The binder covered a largely helical surface of a TraR/DksA family transcriptional regulator, where aromatic and aliphatic side chains lay among polar and charged ones. It was a 65-residue minibinder that presented two helices to this surface.

Target: MKPEELQKFRELLLKEKRRIWKSLMRIKKVEQKIGDSWQEPKDLEDWAQVSFDEFFKLQVANHELQIVREIDEALKRIEQGKYGLCERCGNLIERERLKLLPWTRLCSKCARLIGG

Starting binder: MSKKKKRKRKILKFYIKETKGDIKFQKDVLSYLGEDEKEQREFIKDSIKVHKRLLKKFKKALKKV

Co-folded model of the target and the binder:
């Protein structure tokens, strides 16, 4: 991959990281409210339904943190000269795929094979 | 044990497992953040506190079932 392309993808990764962190900071009050207001249901029969909605909101934030981690690992691959190579088959990852998912480790073919 | 109690136990065990994994993951993220990422570190520290509080509540609820 040419140096100009690597710099473009580095900038895209950093932009996505900043966007995700900004989104996470906005939900900080939602997490605090869940932690402060969560109460064990008085009735054992209602337990699963009440807790499910609050648990789901926490899982959304954790999913975005997982993407941040993948972005950081992609930035490391740029530094290591490994960026843009499919980790499963060794082929070049499609440029259009990298533009949409700059943190991806797999080409579209390999991603379909593992369900990702 | 009633059908609803068995279901509640399964849900609580799932929440406990996932919350433990979330805490471990968030501690790893915290260790990876640089010195200049102060707001990000504070977010993760607060999130870990919330998850630890919920984990304690989930464990306590499981013992009552």
């Amino acid at each position: 991959m040419k140096p100009e392309e690597l710099q473009k993808f580095r900038e895209l990764l950093l932009k996505e990281k900043r966007r995700i962190w900004k989104s996470l900071m906005r939900i900080k009050k939602v997490e605090q409210k869940i932690g402060d207001s969560w109460q064990e249901p008085k009735d054992l029969e209602d337990w699963a339904q009440v807790s499910f909605d609050e648990f789901f909101k926490l899982q959304v934030a954790n999913h975005e943190l997982q993407i941040v981690r993948e972005i950081d690992e992609a930035l490391k691959r740029i530094e290591q000269g490994k960026y843009g190579l499919c980790e499963r088959c060794g082929n070049l990852i499609e440029r259009e795929r990298l533009k949409l998912l700059p943190w991806t480790r797999l080409c579209s073919k390999c991603a379909r094979l593992i369900g990702g | 044990m009633s059908k609803k109690k068995k279901r509640k136990r399964k849900i609580l065990k799932f929440y406990i497992k996932e919350t433990k994994g979330d805490i471990k993951f968030q501690k790893d993220v915290l260790s990876y953040l640089g010195e200049d990422e102060k707001e990000q570190r504070e977010f993760i520290k607060d999130s870990i506190k919330v998850h630890k509080r919920l984990l304690k509540k989930f464990k306590k609820a499981l013992k009552k079932v």

All structures and outcomes here came from prediction, not experiment. Each mutant was built on and compared with the best design so far, called the reference.

## Mutant 1: Lys8Leu

Lys8Leu left predicted affinity about the same. In the binder's first helix, lysine had rested against target Trp47, whereas leucine met target Leu44 and Ala48. One nonpolar contact apparently substituted for another, and the reference stayed.

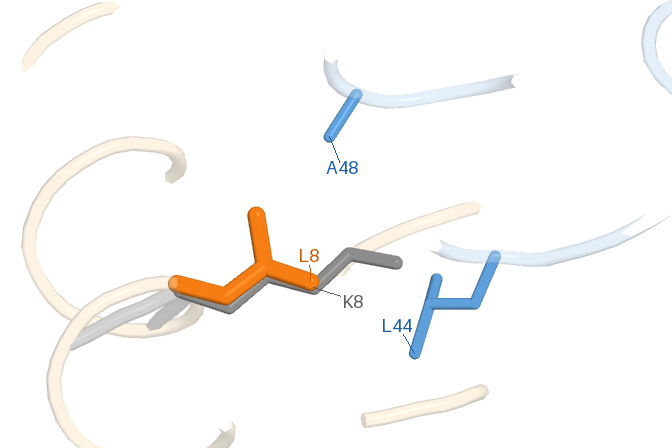
Lys8Leu beside target Leu44 and Ala48, with the old side chain gray, the new one orange and target residues blue. The close-ups each come from a single predicted structure, whose polar contacts are dashed; the text counts only contacts that most of the models share.

## Mutant 2: Asp22Asn, Lys57Arg

Asp22Asn with Lys57Arg ranked better and became the reference. Asn22 kept the aspartate's hydrogen bonds to target Gln59 and Asn62. On the second helix, Arg57 lay against target Trp38 and bonded to its backbone, as lysine had. Binder Arg53 gained a hydrogen bond to the backbone of target Gly35, but neither replacement could be credited alone.

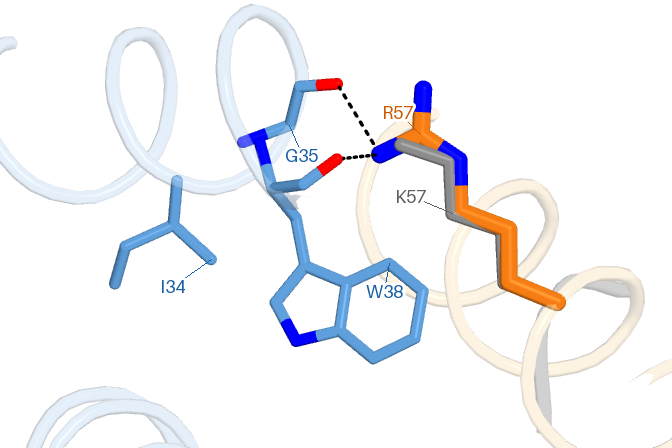
Lys57Arg with target Ile34, Gly35 and Trp38.

## Mutant 3: Tyr15Ala, Ile44Val, Ser47Asp

Tyr15Ala, Ile44Val and Ser47Asp together were predicted to impair binding, and the binder could not be placed reliably. Tyr15 had covered target Phe52 and Phe55, Ile44 had met target Trp21 and Leu65, and Ser47 had hydrogen-bonded to target Glu31. Lost nonpolar bulk or an acid facing Glu31 could each have contributed.

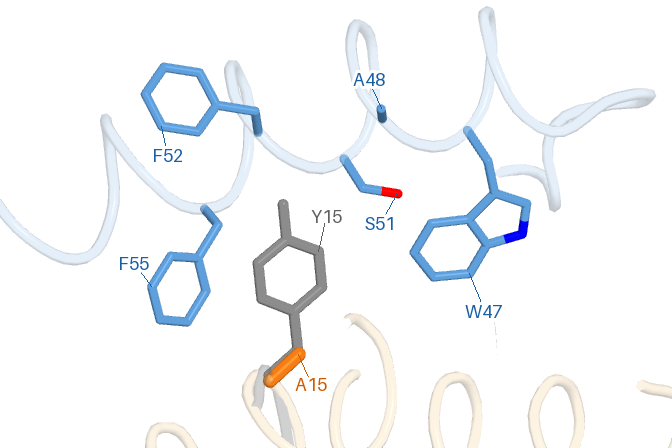
Tyr15Ala on the earlier pose, with target Trp47, Ser51, Phe52 and Phe55.

## Mutant 4: Thr19Ile, Gln40Pro

Thr19Ile plus Gln40Pro ranked worse, with no trustworthy pose. Thr19 had only grazed target Phe55, while Gln40 had leaned on target Trp21. Proline may have disturbed the second helix, though its effect was not isolated.

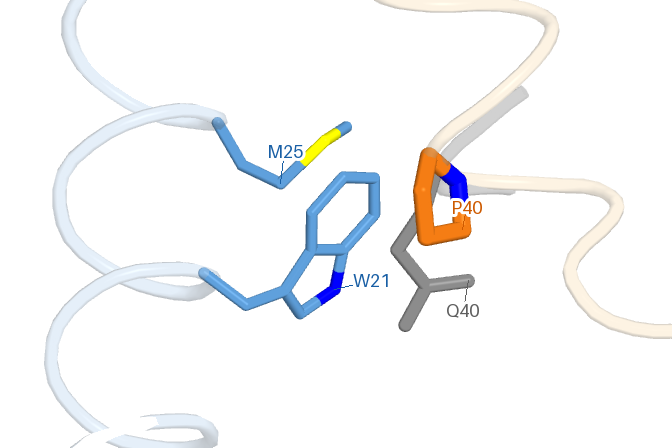
Gln40Pro near target Trp21 and Met25.

## Mutant 5: Arg7Ala

Arg7Ala made no real difference to the ranking and was not kept. Neither side chain held a steady target contact from this early position in the first helix, so there was probably little to lose.

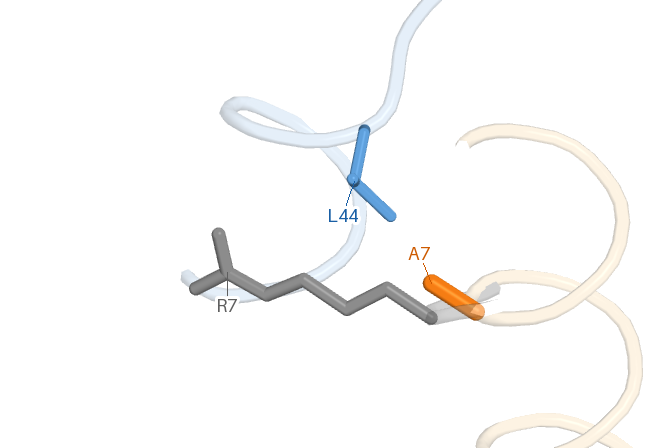
Arg7Ala near target Leu44.

## Mutant 6: Glu37His, Arg53Tyr, Arg57Asn

Combining Glu37His, Arg53Tyr and Arg57Asn was expected to hurt, and left the pose uncertain. Glu37, in the binder's loop, had formed a salt bridge with target Lys17, although it also sat near the like-charged target Asp72. Arg53 had paired with target Asp36, and Arg57 had held target Trp38. Removing these charged side chains at once may have cost too much.

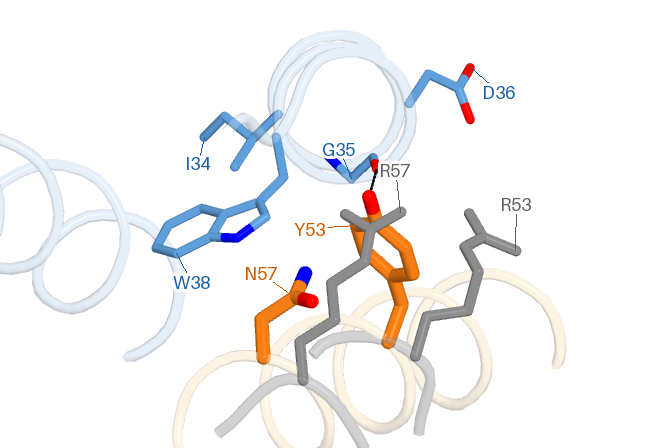
Arg53Tyr and Arg57Asn with target Gly35, Asp36 and Trp38.

## Mutant 7: Phe25Leu

Predicted affinity increased greatly with Phe25Leu, making it the new reference. Leucine, on the first helix, touched the same target residues as phenylalanine: Asn62, Leu65, Gln66 and Arg69. The smaller side chain may have let the helix seat better, since binder Val29 now reached target Leu65, and binder Tyr15 and Glu18 gained hydrogen bonds to the target's Ser51 backbone and Gln59, respectively.

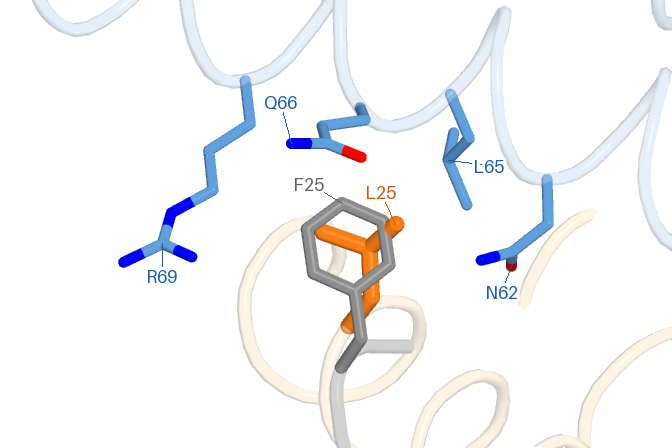
Phe25Leu among target Asn62, Leu65, Gln66 and Arg69.

## Mutant 8: Leu12Val, Val29Ser, Phe43Met

Leu12Val, Val29Ser and Phe43Met were predicted to destabilize the complex severely, and no dependable pose emerged. Leu12 had contacted target Trp47, Val29 target Leu65, and Phe43 a patch formed by target Trp21, Leu24, Met25 and Lys28. Each replacement reduced nonpolar bulk, a plausible shared cause.

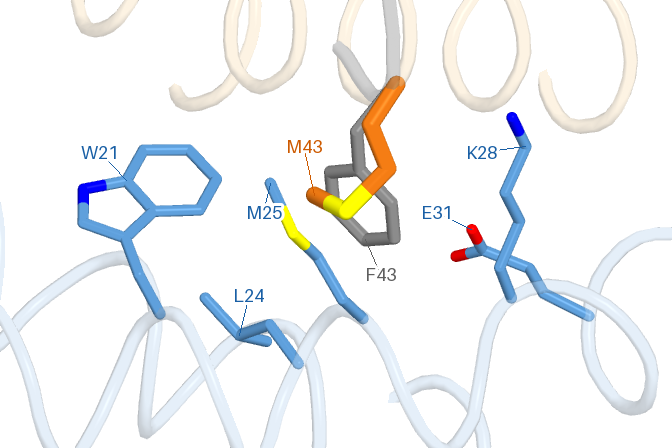
Phe43Met on the earlier pose, with target Trp21, Leu24, Met25 and Lys28.

## Mutant 9: Arg7Asp, Asn22His, Asp46Gln

The mutant carrying Arg7Asp, Asn22His and Asp46Gln ranked worse. Position 7 touched target Leu44 both before and after. His22 stayed against target Asn62 but lost the hydrogen bonds to it and to Gln59, while Gln46 gave up the salt bridge with target Lys28. Those polar losses were the likeliest explanation.

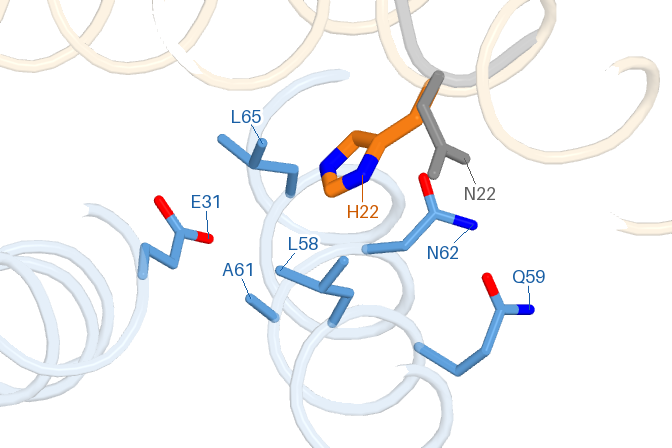
Asn22His near target Gln59 and Asn62.

## Mutant 10: Asp28Asn, Ile44Met

With Asp28Asn and Ile44Met, predicted affinity decreased. Neutral Asn28 lost the salt bridge to target Arg69 and hardly reached it, whereas Met44 retained isoleucine's contacts with target Trp21 and Leu65. That pointed to the missing charge, without clearing the methionine.

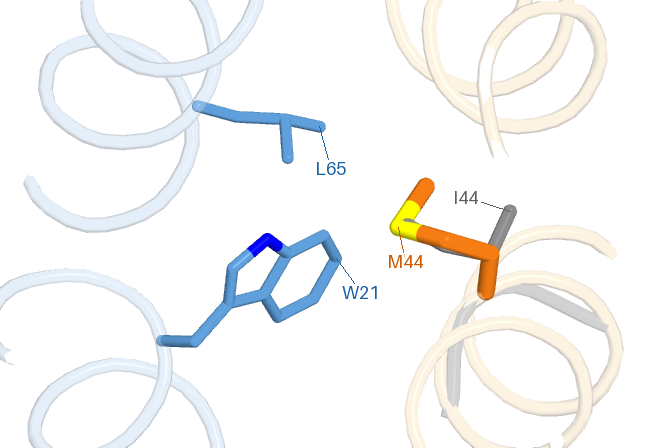
Ile44Met against target Trp21 and Leu65.

## Mutant 11: Val29Tyr

Val29Tyr was predicted to impair binding. Tyrosine kept valine's contact with target Leu65, added target Val68 and Arg69, and hydrogen-bonded to target Asp72. However, binder Leu25 and Asp28 lost their hold on Arg69, and binder Gln26 left Leu65. The ring seemed to gain its contacts at its neighbors' expense.

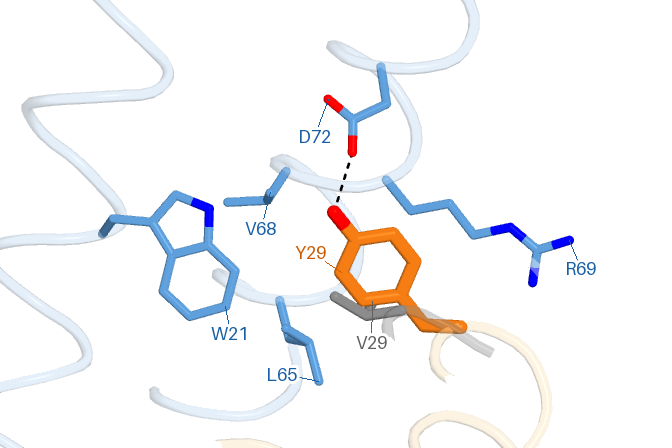
Val29Tyr with target Leu65, Val68, Arg69 and Asp72.

## Mutant 12: Lys64Met

Lys64Met was expected to help and took over as the reference. At the end of the second helix, lysine had merely brushed target Glu40. Methionine settled against target Leu44 and Trp47, which probably suited its flexible, nonpolar chain. The pose shifted too: binder Lys8 and Leu12 left Trp47, Leu12 and Tyr15 met target Phe52, and Tyr15 also reached target Phe56.

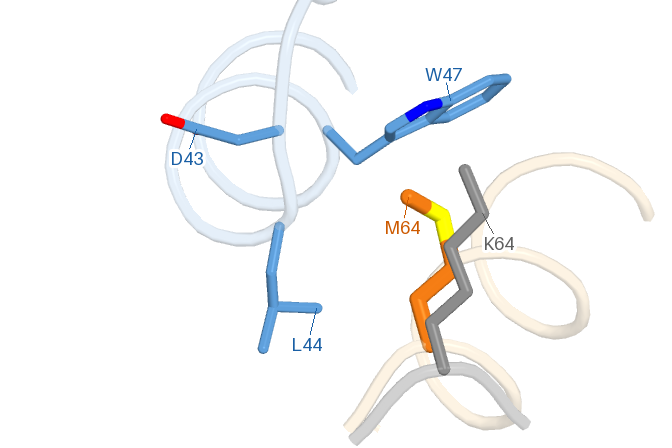
Lys64Met beside target Asp43, Leu44 and Trp47, with the old binder laid onto the new pose.

## Mutant 13: Tyr32His

Tyr32His ranked worse. Late in the first helix, tyrosine had lain across target Asp72 and Glu73, while histidine made no lasting contact, perhaps because it was too short. The binder also lost contacts with target Phe52 and Phe56 farther away.

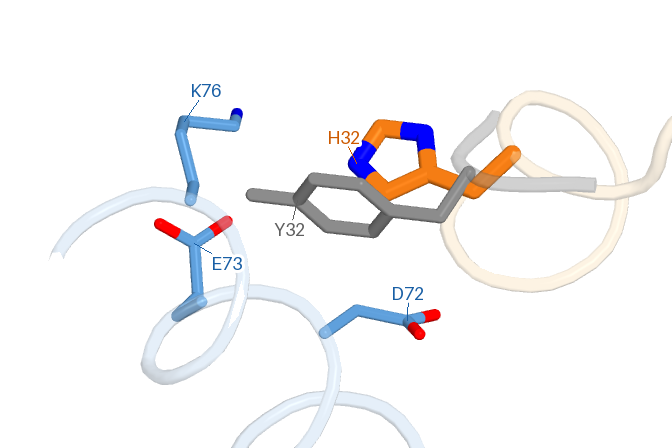
Tyr32His near target Asp72, Glu73 and Lys76.

## Mutant 14: Leu25Gln, Gln40Ile

Predicted affinity decreased sharply with Leu25Gln and Gln40Ile, and the binder's placement became unreliable. Leu25 had nestled between target Asn62, Leu65, Gln66 and Arg69, where a polar amide might fit poorly. Gln40 had contacted target Trp21, however, so its replacement could also have been responsible.

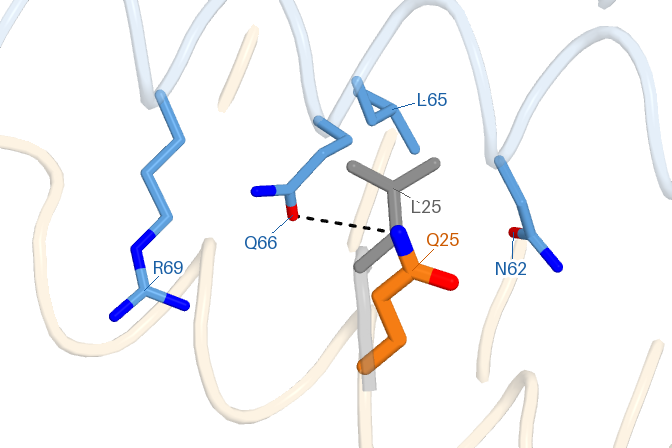
Leu25Gln among target Asn62, Leu65, Gln66 and Arg69.

## Mutant 15: Ile11Val, Lys60Arg

Ile11Val with Lys60Arg ranked about level with the reference and was not carried forward. Val11 still touched target Phe52. Arg60 kept lysine's contact with target Trp47 but lost the salt bridge to target Glu40, which suggested that this bridge mattered little.

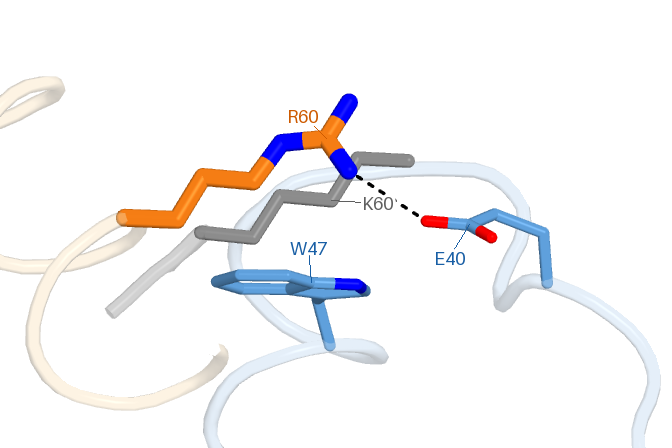
Lys60Arg with target Glu40 and Trp47.

## Mutant 16: Glu18Ala, Leu30Phe, Arg57Asn

Glu18Ala, Leu30Phe and Arg57Asn together were predicted to improve binding, and all were kept. Ala18 preserved the contact with target Phe55 without placing a charge beside the ring, and position 30 remained off the interface. Asn57 still touched target Trp47 but lost target Trp38 and the salt bridge to target Glu54. The contacts did not clearly explain the gain. Arg57Asn had also appeared in the lower-ranked mutant 6, with different partners and before the pose shifted.

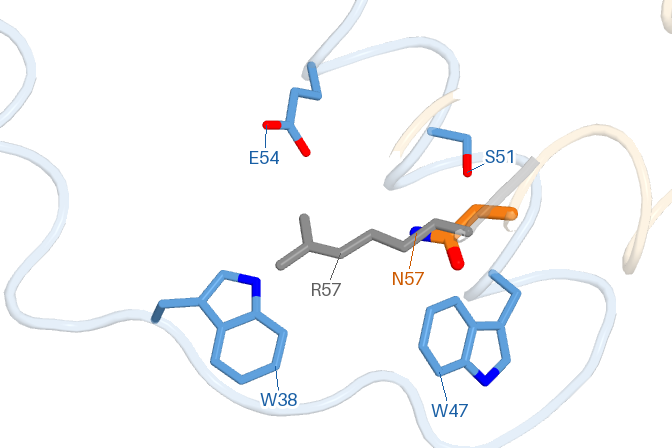
Arg57Asn with target Trp38, Trp47, Ser51 and Glu54.

## The overall best design

Mutant 16 was the best, ranking far better than the start with a confidently modelled interface. It carried Glu18Ala, Asp22Asn, Phe25Leu, Leu30Phe, Lys57Asn and Lys64Met.

Final binder: MSKKKKRKRKILKFYIKATKGNIKLQKDVFSYLGEDEKEQREFIKDSIKVHKRLLKNFKKALKMV

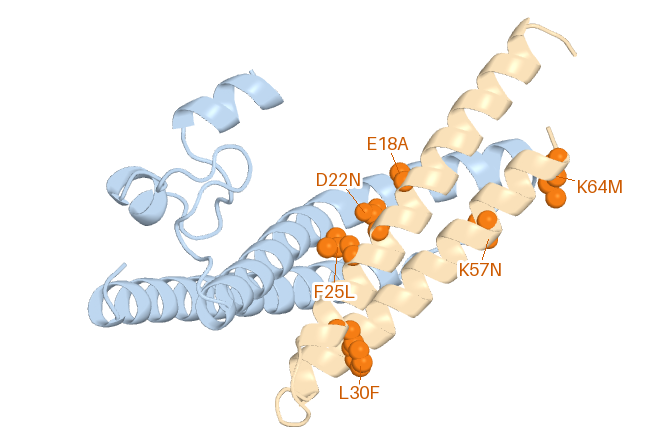
The final complex, with the target pale blue, the binder pale orange and side chains that differ from the start as orange spheres.

## What this target wants from a binder

The predictions favored nonpolar side chains of the right size. Single replacements gave the clearest evidence: leucine over phenylalanine at binder position 25 and valine over tyrosine at 29, both beside target Leu65; tyrosine over histidine at 32, against target Asp72 and Glu73; and methionine over lysine at 64, by target Leu44.

Binder Phe43 and Ile44 covered target Trp21, while binder Leu12, Tyr15 and Phe58 covered the area around target Phe52 and Phe55. Grouped replacements tentatively supported keeping bulk at 12, 15 and 43, asparagine at 22 near target Asn62, and aspartates at 28 and 46 facing target Arg69 and Lys28.

The modelled outcomes argued against crowding Arg69, shrinking several nonpolar contacts at once and removing those salt bridges. Proline at 40 and a polar residue at 25 were also suspect, though neither was tested alone.